Sixteen rounds on the loops of one antibody

Target, a REase AHJR-like domain-containing protein from Cyanobacteriota: MTHQENRSPLEHRRLLRLAKEYQEKGFEVILDPSPDDLPPDLAGCSLDLVAVSTDKTIAAEVRSRETLALNGSEDLRHISEKVQMLPGWEFELVITNPRKKSHAHKGQTDD
Starting antibody Fv, VH then VL: VH: DVQLQESGPSLVKPSQTLSLTCSVTGDLIENDFWSWIRKFPGNRLEYMGYVNYGGSTYYNPSLKSRISITRDTSKNQYYLDLNSVTTEDTATYYCANGNGEYWGQGTLVTVSA VL: DIVLTQSPATLSVTPGNSVSLSCRASQSIAIWLHWYQQKSHESPRLLIKAASLLLSGIPSRFSGSGSGTDFTLSINSVETEDFGMYFCQQYFQQPYTFGGGTKLEIK

Backbone model:
């Protein structure tokens, strides 16, 4: 039904790694937040992760390229639009299967 | 180092429009949300509204259609217009960024005949 | 609108003693609460974000706790510079609202 209920193993592993990355940066992390944990504007969204720090709060989603090809990105656009109306919140999309060989600098889109 | 400074009149007559400017230095206004908050006599604070990264606004319903918040990215300023003021709009007005970390010094606006 | 009720309205304390300030929400706001300090003739200063996250530069004697409807700001061993007003603010649901404040004053 929701993306959370149908998360692939690749997406799940990447999500757990993302949570660790945020924790190492000093964020407090909420995995698979319940509607009760979220502002009402986001409660209808099935978020993968919320990371909280003194600087900002990040709503983050993990998708494989396969999932995006099959399902599109309309849910992600909806989440991004909602987040853009909440002061202090930011949205981050993490795509699995990044290019695994390169010394090129990382952009947010390559992660 | 982000700094905010309110400017505008300290005295406004009833039924006029209260217009304030917030000048921002140390960051670009398109990089954050920018709020107006006011403090009434007696220490009551009211969140009036904000403008977001893309210029979209939110207004507290208590202010109905009297409030307008706009911005000018070329001047790195944002503005409050509050129409049809009464003496009940007498307050100290603050500008602040969206997460509440940076505030201006506040400006007292008195509404009286 | 979500009402935040702060108690007590005034808290008199001798420097060196510890205090707790209460903020109660009229409905659950999860963790989405700020604590501010405002001294005379100054603008509000953000102390704590998300109920418990102490901002950089704020002394470690300040701490926040709670979730849902009941929140506490604690000051361990109050210092003279701590006297002033303290406000909670919810950012769970628009319109965002503030509590009525607690005045911390010297006993």
């Amino acid at each position: 039904m929701t993306h959370q209920e149908n998360r692939s193993p690749l997406e799940h592993r990447r999500l757990l790694r993302l949570a660790k990355e945020y924790q190492e940066k000093g964020f407090e992390v909420i995995l698979d937040p319940s509607p009760d944990d979220l502002p009402p504007d986001l409660a209808g969204c099935s978020l993968d992760l919320v990371a909280v720090s003194t600087d900002k709060t990040i709503a983050a989603e993990v998708r494989s390229r396969e999932t995006l090809a099959l399902n599109g990105s309309e849910d992600l656009r909806h989440i991004s639009e909602k987040v853009q109306m909440l002061p202090g919140w930011e949205f981050e999309l993490v795509i699995t299967n990044p290019r695994k060989k390169s010394h090129a600098h990382k952009g947010q889109t390559d992660d | 180092d982000v700094q905010l400074q309110e400017s505008g009149p300290s005295l406004v007559k009833p039924s006029q429009t209260l217009s304030l400017t917030c000048s921002v230095t140390g960051d670009l206004i398109e990089n954050d949300f920018w709020s107006w908050i006011r403090k009434f006599p007696g220490n009551r604070l009211e969140y009036m509204g904000y403008v977001n990264y893309g210029g979209s606004t939110y207004y507290n319903p208590s202010l109905k259609s009297r409030i307008s918040i706009t911005r000018d990215t070329s001047k790195n300023q944002y503005y409050l217009d509050l129409n049809s003021v009464t003496t009940e709009d007498t307050a100290t007005y603050y500008c602040a960024n969206g997460n509440g970390e940076y505030w201006g010094q506040g400006t007292l606006v008195t509404v009286s005949a | 609108d979500i009402v935040l009720t702060q108690s007590p309205a005034t808290l008199s304390v001798t420097p060196g003693n510890s205090v707790s300030l209460s903020c109660r929400a009229s409905q659950s706001i999860a963790i989405w609460l700020h604590w501010y300090q405002q001294k005379s003739h100054e603008s509000p200063r953000l102390l704590i974000k998300a109920a418990s996250l102490l901002l950089s530069g704020i002394p470690s004697r300040f701490s926040g706790s709670g979730s849902g409807t009941d929140f506490t700001l604690s000051i361990n061993s109050v210092e003279t510079e701590d006297f002033g007003m303290y406000f909670c603010q919810q950012y769970f649901q628009q319109p965002y609202t503030f509590g009525g404040g607690t005045k911390l004053e010297i006993k």

Residues are counted sequentially along each chain, so the numbers may differ from standard antibody schemes. The site on the target combines a helix start around Asp37 and Pro40, strand residues such as Glu28, Val52 and Trp89, and two loops, one around Thr54 and Asp55, the other running from Leu86 to Gly88. In the starting model, VH covers the stretch from Gln84 to Pro87, with Phe33 packed against it and Tyr50 bonded to it. VL Trp32 and Phe92 sit near Leu38 and Pro39, while VL Leu53 and Leu55 lie by Thr54. VH Glu101 sits close to target Asp55, which carries the same charge.

The structures and every effect on binding described here come from a prediction model: they are reasonable guesses, not laboratory measurements.

Problem: In CDR-H1, what happens when Asn31→Arg/Phe33→His changes one residue with no steady target contact and one lying on the target's Gln84–Pro87 stretch?

Solution: The pair brings a predicted gain and becomes the parent sequence. VH Phe33 packs on target Gln84, Met85, Leu86 and Pro87. His33 keeps the packing on Leu86 and Pro87 and adds a hydrogen bond to the backbone of Gln84, while Arg31 makes no steady contact yet. A polar ring that can both pack and bond may suit this stretch, though the round does not separate the two substitutions.

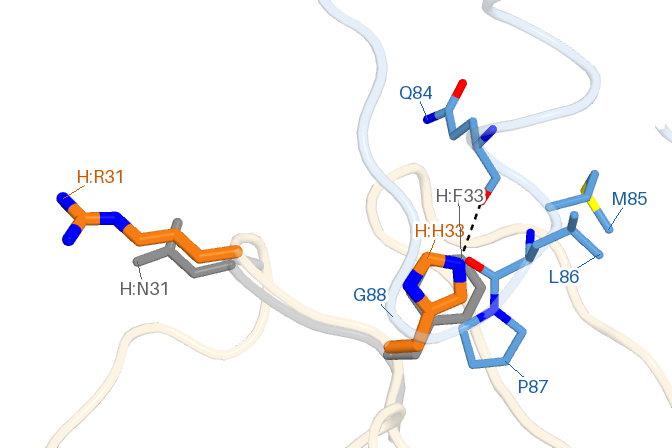
VH Asn31→Arg and Phe33→His near target Gln84, Met85, Leu86, Pro87 and Gly88, with the old side chains gray, the new ones orange and the target's residues blue. The close-ups each come from a single predicted structure, whose polar contacts are dashed; the description keeps to bonds found in a majority of the models.

Problem: VL Tyr91 is in CDR-L3 but has no steady contact with the target. Does its hydroxyl matter, as tested by Tyr91→Phe?

Solution: There is no clear predicted change, so Tyr91 stays. Neither the tyrosine nor the phenylalanine makes a steady target contact, which fits the flat result: the ring is kept, and the lost hydroxyl was not bonding to the target.

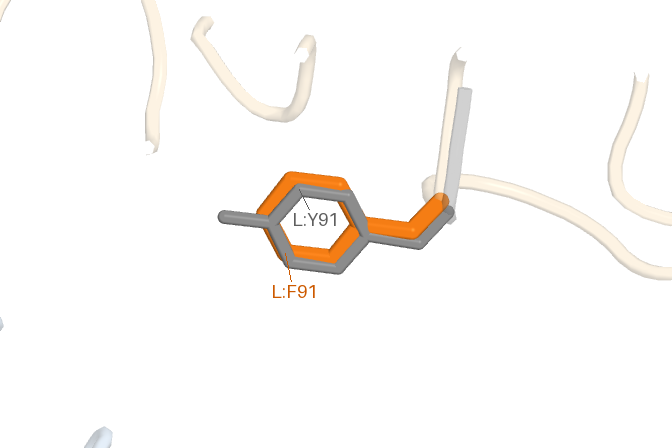
VL Tyr91→Phe, with no target residue close enough to be drawn.

Problem: Can VH position 33 carry a negative charge, as in His33→Glu?

Solution: This substitution is predicted to destabilize the complex, and the parent sequence keeps His33. The glutamate still packs on target Pro87 and gains a hydrogen bond to the backbone of Gly88, but it gives up the bond to the Gln84 backbone and the packing on Leu86. One hydrogen bond replaces another, so the loss may come from putting a charged, non-aromatic group where a ring had packed.

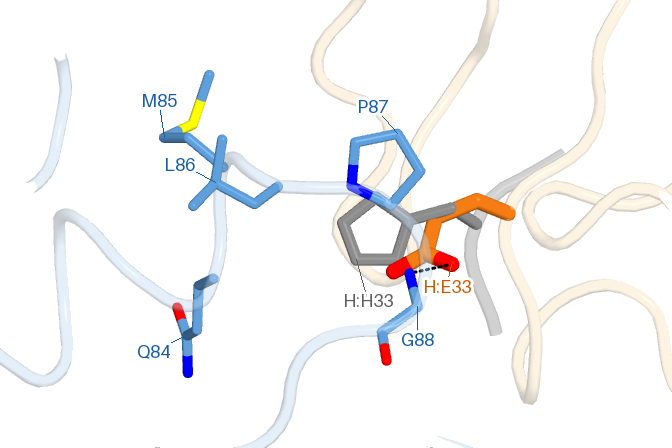
VH His33→Glu beside target Gln84, Met85, Leu86, Pro87 and Gly88.

Problem: Two CDR2 residues change together in Tyr53→Phe (VH)/Leu54→Phe (VL). The first packs on target Gln84, and the second only grazes Thr54. What does the extra aromatic character do?

Solution: It comes with a predicted loss, and neither substitution is kept. Phe53 still packs on Gln84, and Phe54 still only grazes Thr54, so the contacts do not explain the result. Removing the polar hydroxyl from Tyr53 may contribute, but the pairing leaves that open.

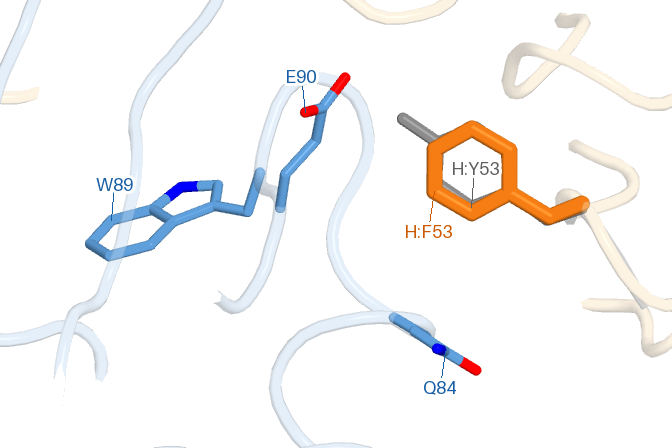
VH Tyr53→Phe near target Gln84, Trp89 and Glu90.

Problem: VH Ile29 lies in CDR-H1 without a steady target contact. What does a small polar residue do there, in Ile29→Ser?

Solution: The complex is predicted to be more stable, and Ser29 joins the parent sequence. Neither side chain steadily touches the target, so the contacts offer no reason. Any benefit would have to be indirect, perhaps through the loop itself, and the model does not show how.

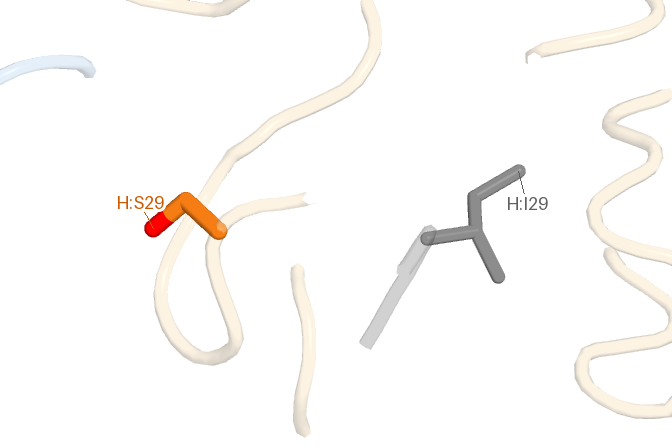
VH Ile29→Ser, with the old binder laid onto the new pose and no target residue close enough to be drawn.

Problem: Four substitutions arrive together: Glu30→Ser/Gly98→Asp/Glu101→Leu in VH and Leu55→Met in VL. How does the interface respond when charges are rearranged around target Asp55?

Solution: The set gives another predicted gain and is carried forward whole. VH Leu101 replaces a glutamate that sat near the like-charged Asp55, and VH Arg31 now forms a salt bridge with that aspartate. VH Asp98 packs on target Gly88, where glycine made only light contact; Ser30 brushes Asp55 and Glu90; and VL Met55 stays packed on Thr54. There are costs too: Tyr53 and Ser56 lose their packing, and Asn99 loses its bond to the Asp55 backbone. Easing the charge repulsion is a plausible reason, but no single substitution can be credited.

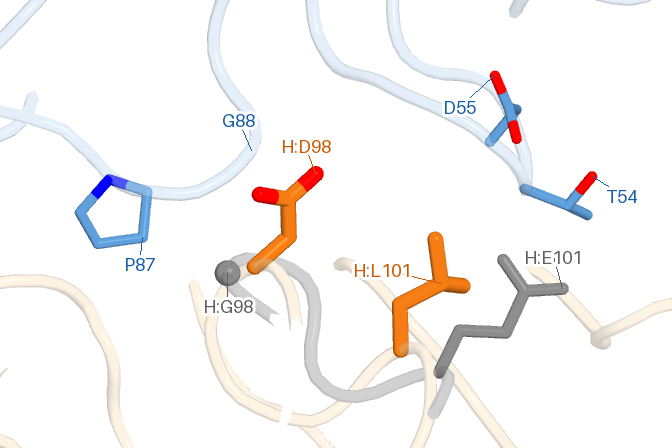
VH Gly98→Asp and Glu101→Leu around target Thr54, Asp55, Pro87 and Gly88.

Problem: What follows from lengthening one side chain and removing a charge from another, in Asn52→Gln (VH)/Lys49→Leu (VL)?

Solution: A predicted loss, so both original residues stay. VH Gln52 touches target Gln84 as lightly as Asn52 did. VL Leu49 still packs on Thr54 but, being nonpolar, cannot replace the lysine side chain's hydrogen bond to the backbone of Ser53. That missing bond is a likely contributor, although nearby contacts of VH His33 and VL Leu53 shift as well.

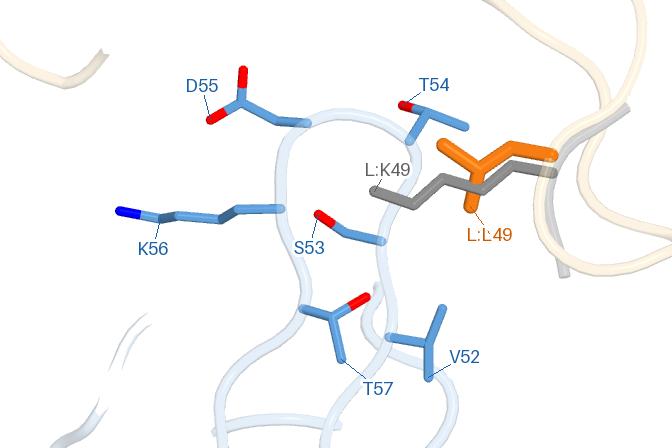
VL Lys49→Leu near target Val52, Ser53, Thr54, Asp55, Lys56 and Thr57.

Problem: VH Tyr50, in CDR-H2, packs on target Met85 and Pro87 and bonds to the Met85 backbone. How much rests on that side chain, if Tyr50→Ala removes most of it?

Solution: The truncation is predicted to destabilize the complex, and Tyr50 remains. Alanine makes no steady target contact, so both the packing and the hydrogen bond disappear. The Arg31–Asp55 salt bridge and the packing of Asp98 on Gly88 go too. Alanine is probably just too small to fill the tyrosine's place.

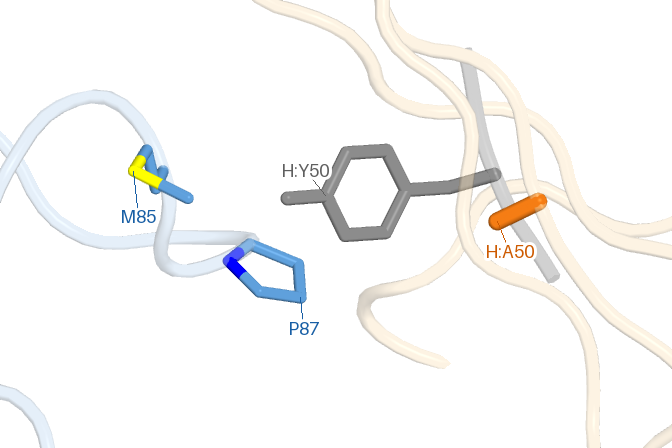
VH Tyr50→Ala at target Met85 and Pro87.

Problem: Can a polar residue near target Asp55 and a new positive charge near Glu28 improve matters, through Leu101→Gln (VH)/Ile31→Lys (VL)?

Solution: The prediction is roughly level, so the parent sequence stands. VH Gln101 touches Thr54 and Asp55 as lightly as Leu101 did. VL Lys31 gains a salt bridge with Glu28, but the one between VH Arg31 and Asp55 is lost. One charge pair in exchange for another may explain the balance.

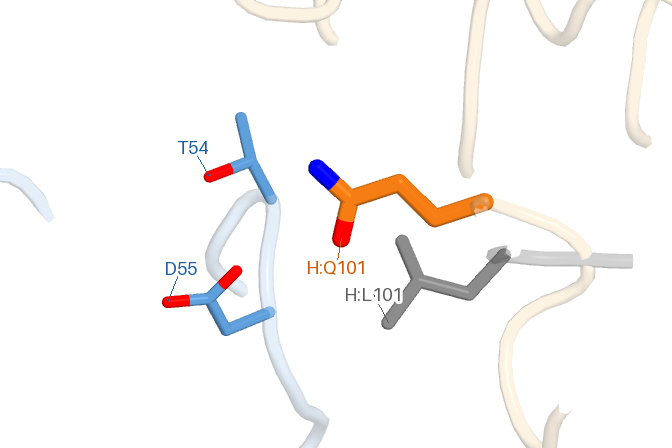
VH Leu101→Gln beside target Thr54 and Asp55.

Problem: VH Asp98, in CDR-H3, packs on target Gly88. Does the position need its acid, or will the uncharged Asp98→Thr do?

Solution: Threonine brings a large predicted loss, and Asp98 stays. It packs on Pro87 instead of Gly88. Elsewhere the Arg31–Asp55 salt bridge disappears, along with the packing of VH His33 on Leu86 and VL Leu53 on Thr54, while Arg31 and Ser56 pick up packing on Glu90 and Met85. Loss of the negative charge is one possible cause, since the new packing does not make up for it.

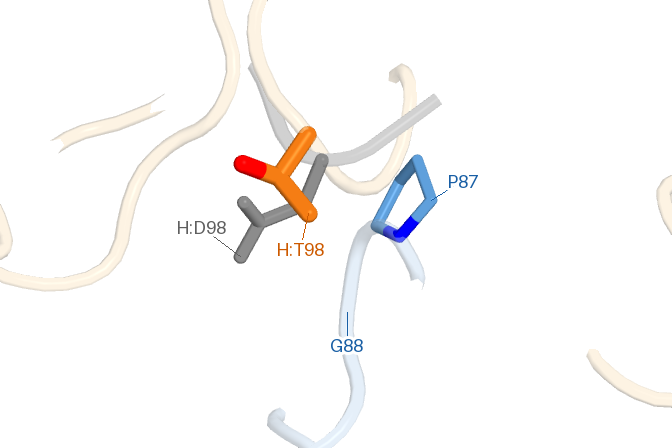
VH Asp98→Thr near target Pro87 and Gly88.

Problem: What if the positive charge moves from one chain to the other, with Arg31→Val (VH)/Ser52→Arg (VL)?

Solution: The swap is a predicted loss, and neither substitution is kept. VH Val31 has no charge to pair with target Asp55 and makes no steady contact. VL Arg52 does gain a salt bridge with Glu28, which Ser52 only grazed. Meanwhile VL Leu53 trades its packing on Thr54 for Glu28, and VH His33 loses Leu86. The new charge pair apparently does not compensate for these changes.

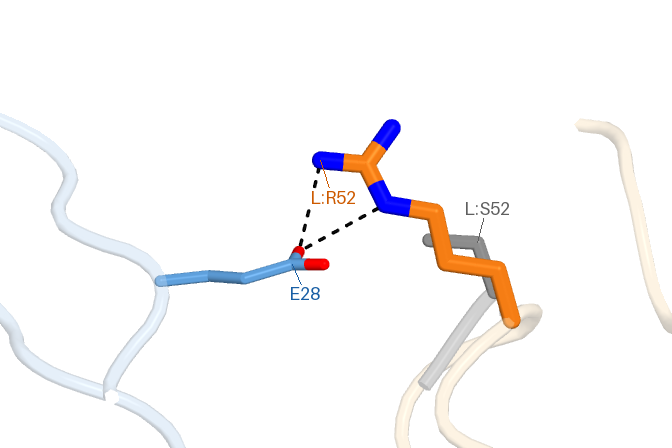
VL Ser52→Arg beside target Glu28.

Problem: His33→Phe/Trp34→Leu/Leu101→Glu in VH, with Met55→Leu in VL, returns three positions to their starting residues and adds one new change. Does the older chemistry work in the newer parent sequence?

Solution: The combination is predicted to destabilize the complex, so all four are dropped. VH Phe33 packs on target Met85, Leu86 and Pro87 but loses the bond to the Gln84 backbone. Glu101 again places a like charge near Asp55, which is a reasonable suspect. VL Leu55 still packs on Thr54, and Trp34 had no steady target contact to lose. The round cannot divide the blame.

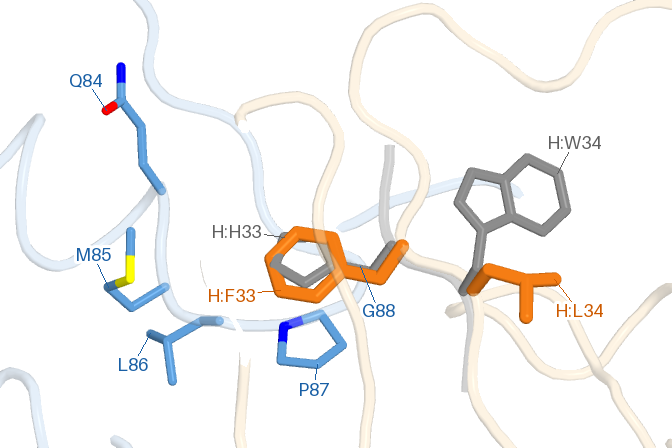
VH His33→Phe and Trp34→Leu near target Gln84, Met85, Leu86, Pro87 and Gly88.

Problem: VL Leu53, in CDR-L2, packs on target Val52, Ser53 and Thr54. Can a shorter hydrophobic residue replace it, in Ala30→Pro/Leu53→Val?

Solution: The pair carries a large predicted loss and is not kept. Val53 only skims the residues that Leu53 packs on, plus Glu28, perhaps because it is smaller. Pro30 still packs on Asp37, as Ala30 did. The Arg31–Asp55 salt bridge in VH is also lost, and with two substitutions the cause is not settled.

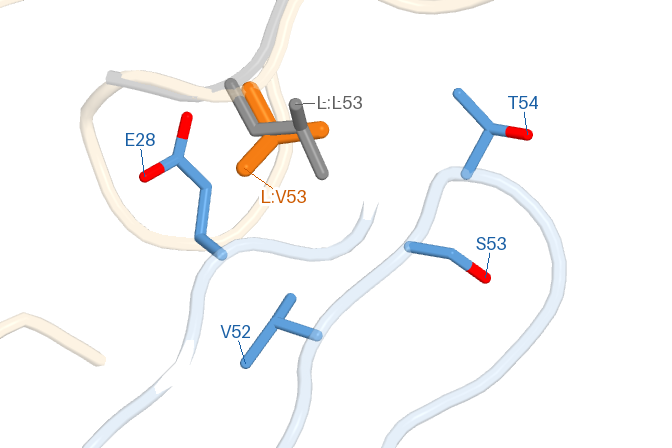
VL Leu53→Val among target Glu28, Val52, Ser53 and Thr54.

Problem: What does the same VL position do with a polar side chain, tested alone as Leu53→Asn?

Solution: Here too the predicted loss is large, and Leu53 stays. Asn53 makes only light contact with Glu28, Val52, Ser53 and Thr54, and the Arg31–Asp55 salt bridge is again absent. Asparagine is polar where leucine is greasy, which probably weakens the packing. As a single substitution, this ties the loss to position 53.

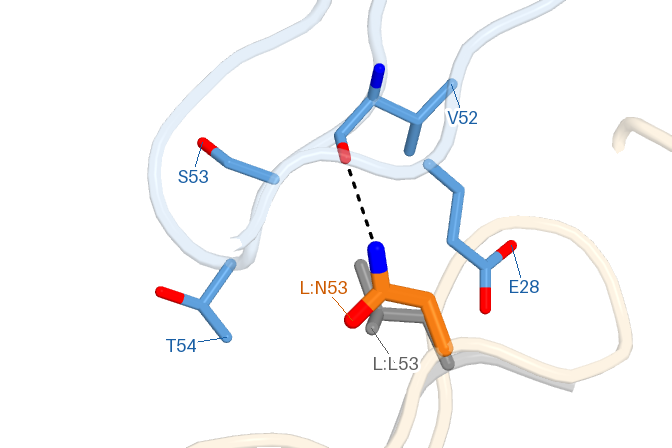
VL Leu53→Asn among target Glu28, Val52, Ser53 and Thr54.

Problem: Could an aromatic ring at VH position 98 do better by reaching more of the loop, as in Asp98→His?

Solution: No: the complex is predicted to be much less stable, and Asp98 is retained. His98 packs on both target Pro87 and Gly88, so lost packing at this position is not the explanation. The Arg31–Asp55 salt bridge does vanish. As with threonine, the aspartate's negative charge is gone, which may be what matters.

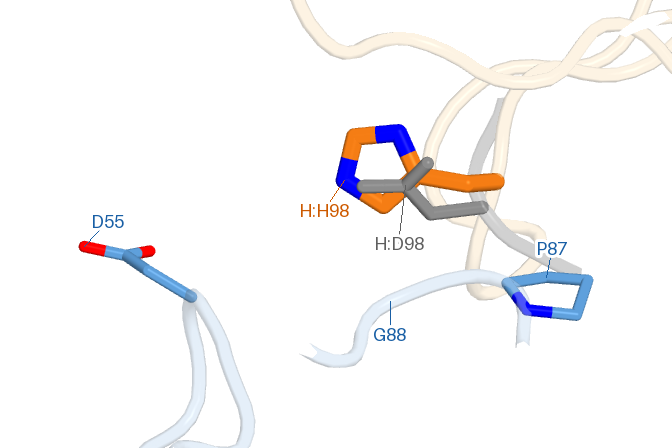
VH Asp98→His near target Asp55, Pro87 and Gly88.

Problem: How does the interface take to more hydrophobic character in both chains, with His33→Val (VH)/Ile31→Phe (VL)?

Solution: Poorly, with a large predicted loss, and the parent sequence is unchanged. VH Val33 keeps only the packing on target Pro87; the bond to the Gln84 backbone and the contact with Leu86 are gone, as is the Arg31–Asp55 salt bridge. VL Phe31 gains packing on Ile30, and VH Asp98 on Pro87, without rescuing the prediction. Valine can neither hydrogen-bond through its side chain nor offer a ring, a likely part of the problem.

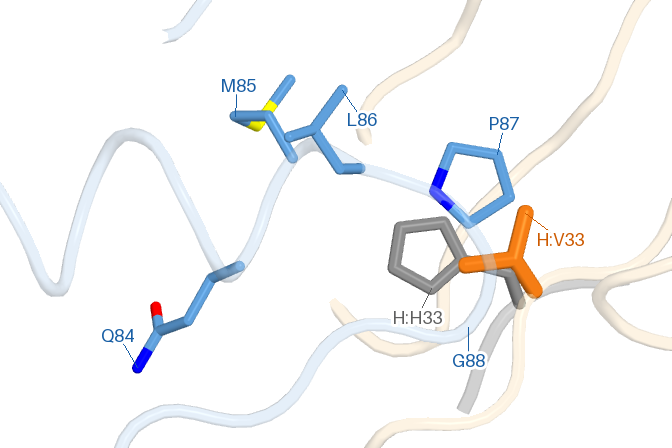
VH His33→Val near target Gln84, Met85, Leu86, Pro87 and Gly88.

The best design overall is therefore the parent sequence that emerges from the four-part round. Relative to the start it carries Ile29→Ser/Glu30→Ser/Asn31→Arg/Phe33→His/Gly98→Asp/Glu101→Leu in VH and Leu55→Met in VL, and its predicted gain is large.

Final antibody Fv, VH then VL: VH: DVQLQESGPSLVKPSQTLSLTCSVTGDLSSRDHWSWIRKFPGNRLEYMGYVNYGGSTYYNPSLKSRISITRDTSKNQYYLDLNSVTTEDTATYYCANDNGLYWGQGTLVTVSA VL: DIVLTQSPATLSVTPGNSVSLSCRASQSIAIWLHWYQQKSHESPRLLIKAASLLMSGIPSRFSGSGSGTDFTLSINSVETEDFGMYFCQQYFQQPYTFGGGTKLEIK

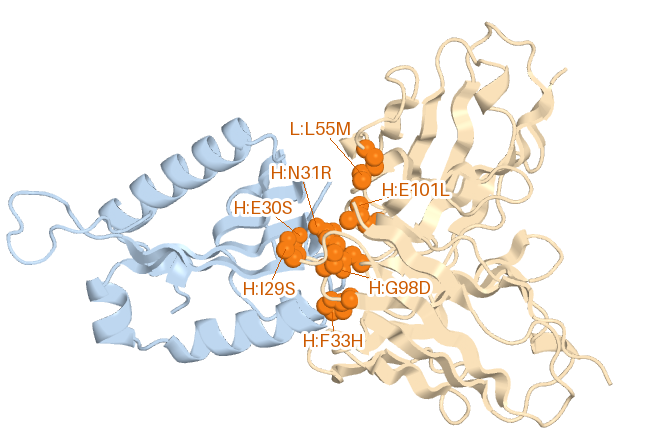
The whole final complex, with the target pale blue, the binder pale orange and the side chains that differ from the start shown as orange spheres.

What do the predictions favor against this target? At VH position 33, a side chain that packs on Leu86 and Pro87 while bonding to the Gln84 backbone: histidine does both, and phenylalanine, glutamate and valine all lose that bond, though only glutamate is tested alone. At VH 50, a large side chain such as tyrosine, which packs and hydrogen-bonds. At VH 98, an aspartate, since threonine and histidine each fare far worse alone even though they still pack on the loop.

On the VL side, position 53 favors leucine; asparagine fails alone, and valine fails alongside another change. Lysine at 49 probably helps through its bond to the Ser53 backbone. Trp32 and Phe92 make broad contacts around Leu38 and Pro39, but they are never varied, so their importance is untested.

Around target Asp55, a positive charge at VH 31 and no acid at VH 101 look sensible, but neither is isolated. The salt bridge alone is not decisive either, because it disappears in one round with no clear predicted change. Added salt bridges to Glu28 bring no predicted gain in either round that forms one. The main things to avoid are shrinking VH Tyr50, replacing VL Leu53 with a polar residue, and assuming that more packing must mean a better predicted complex.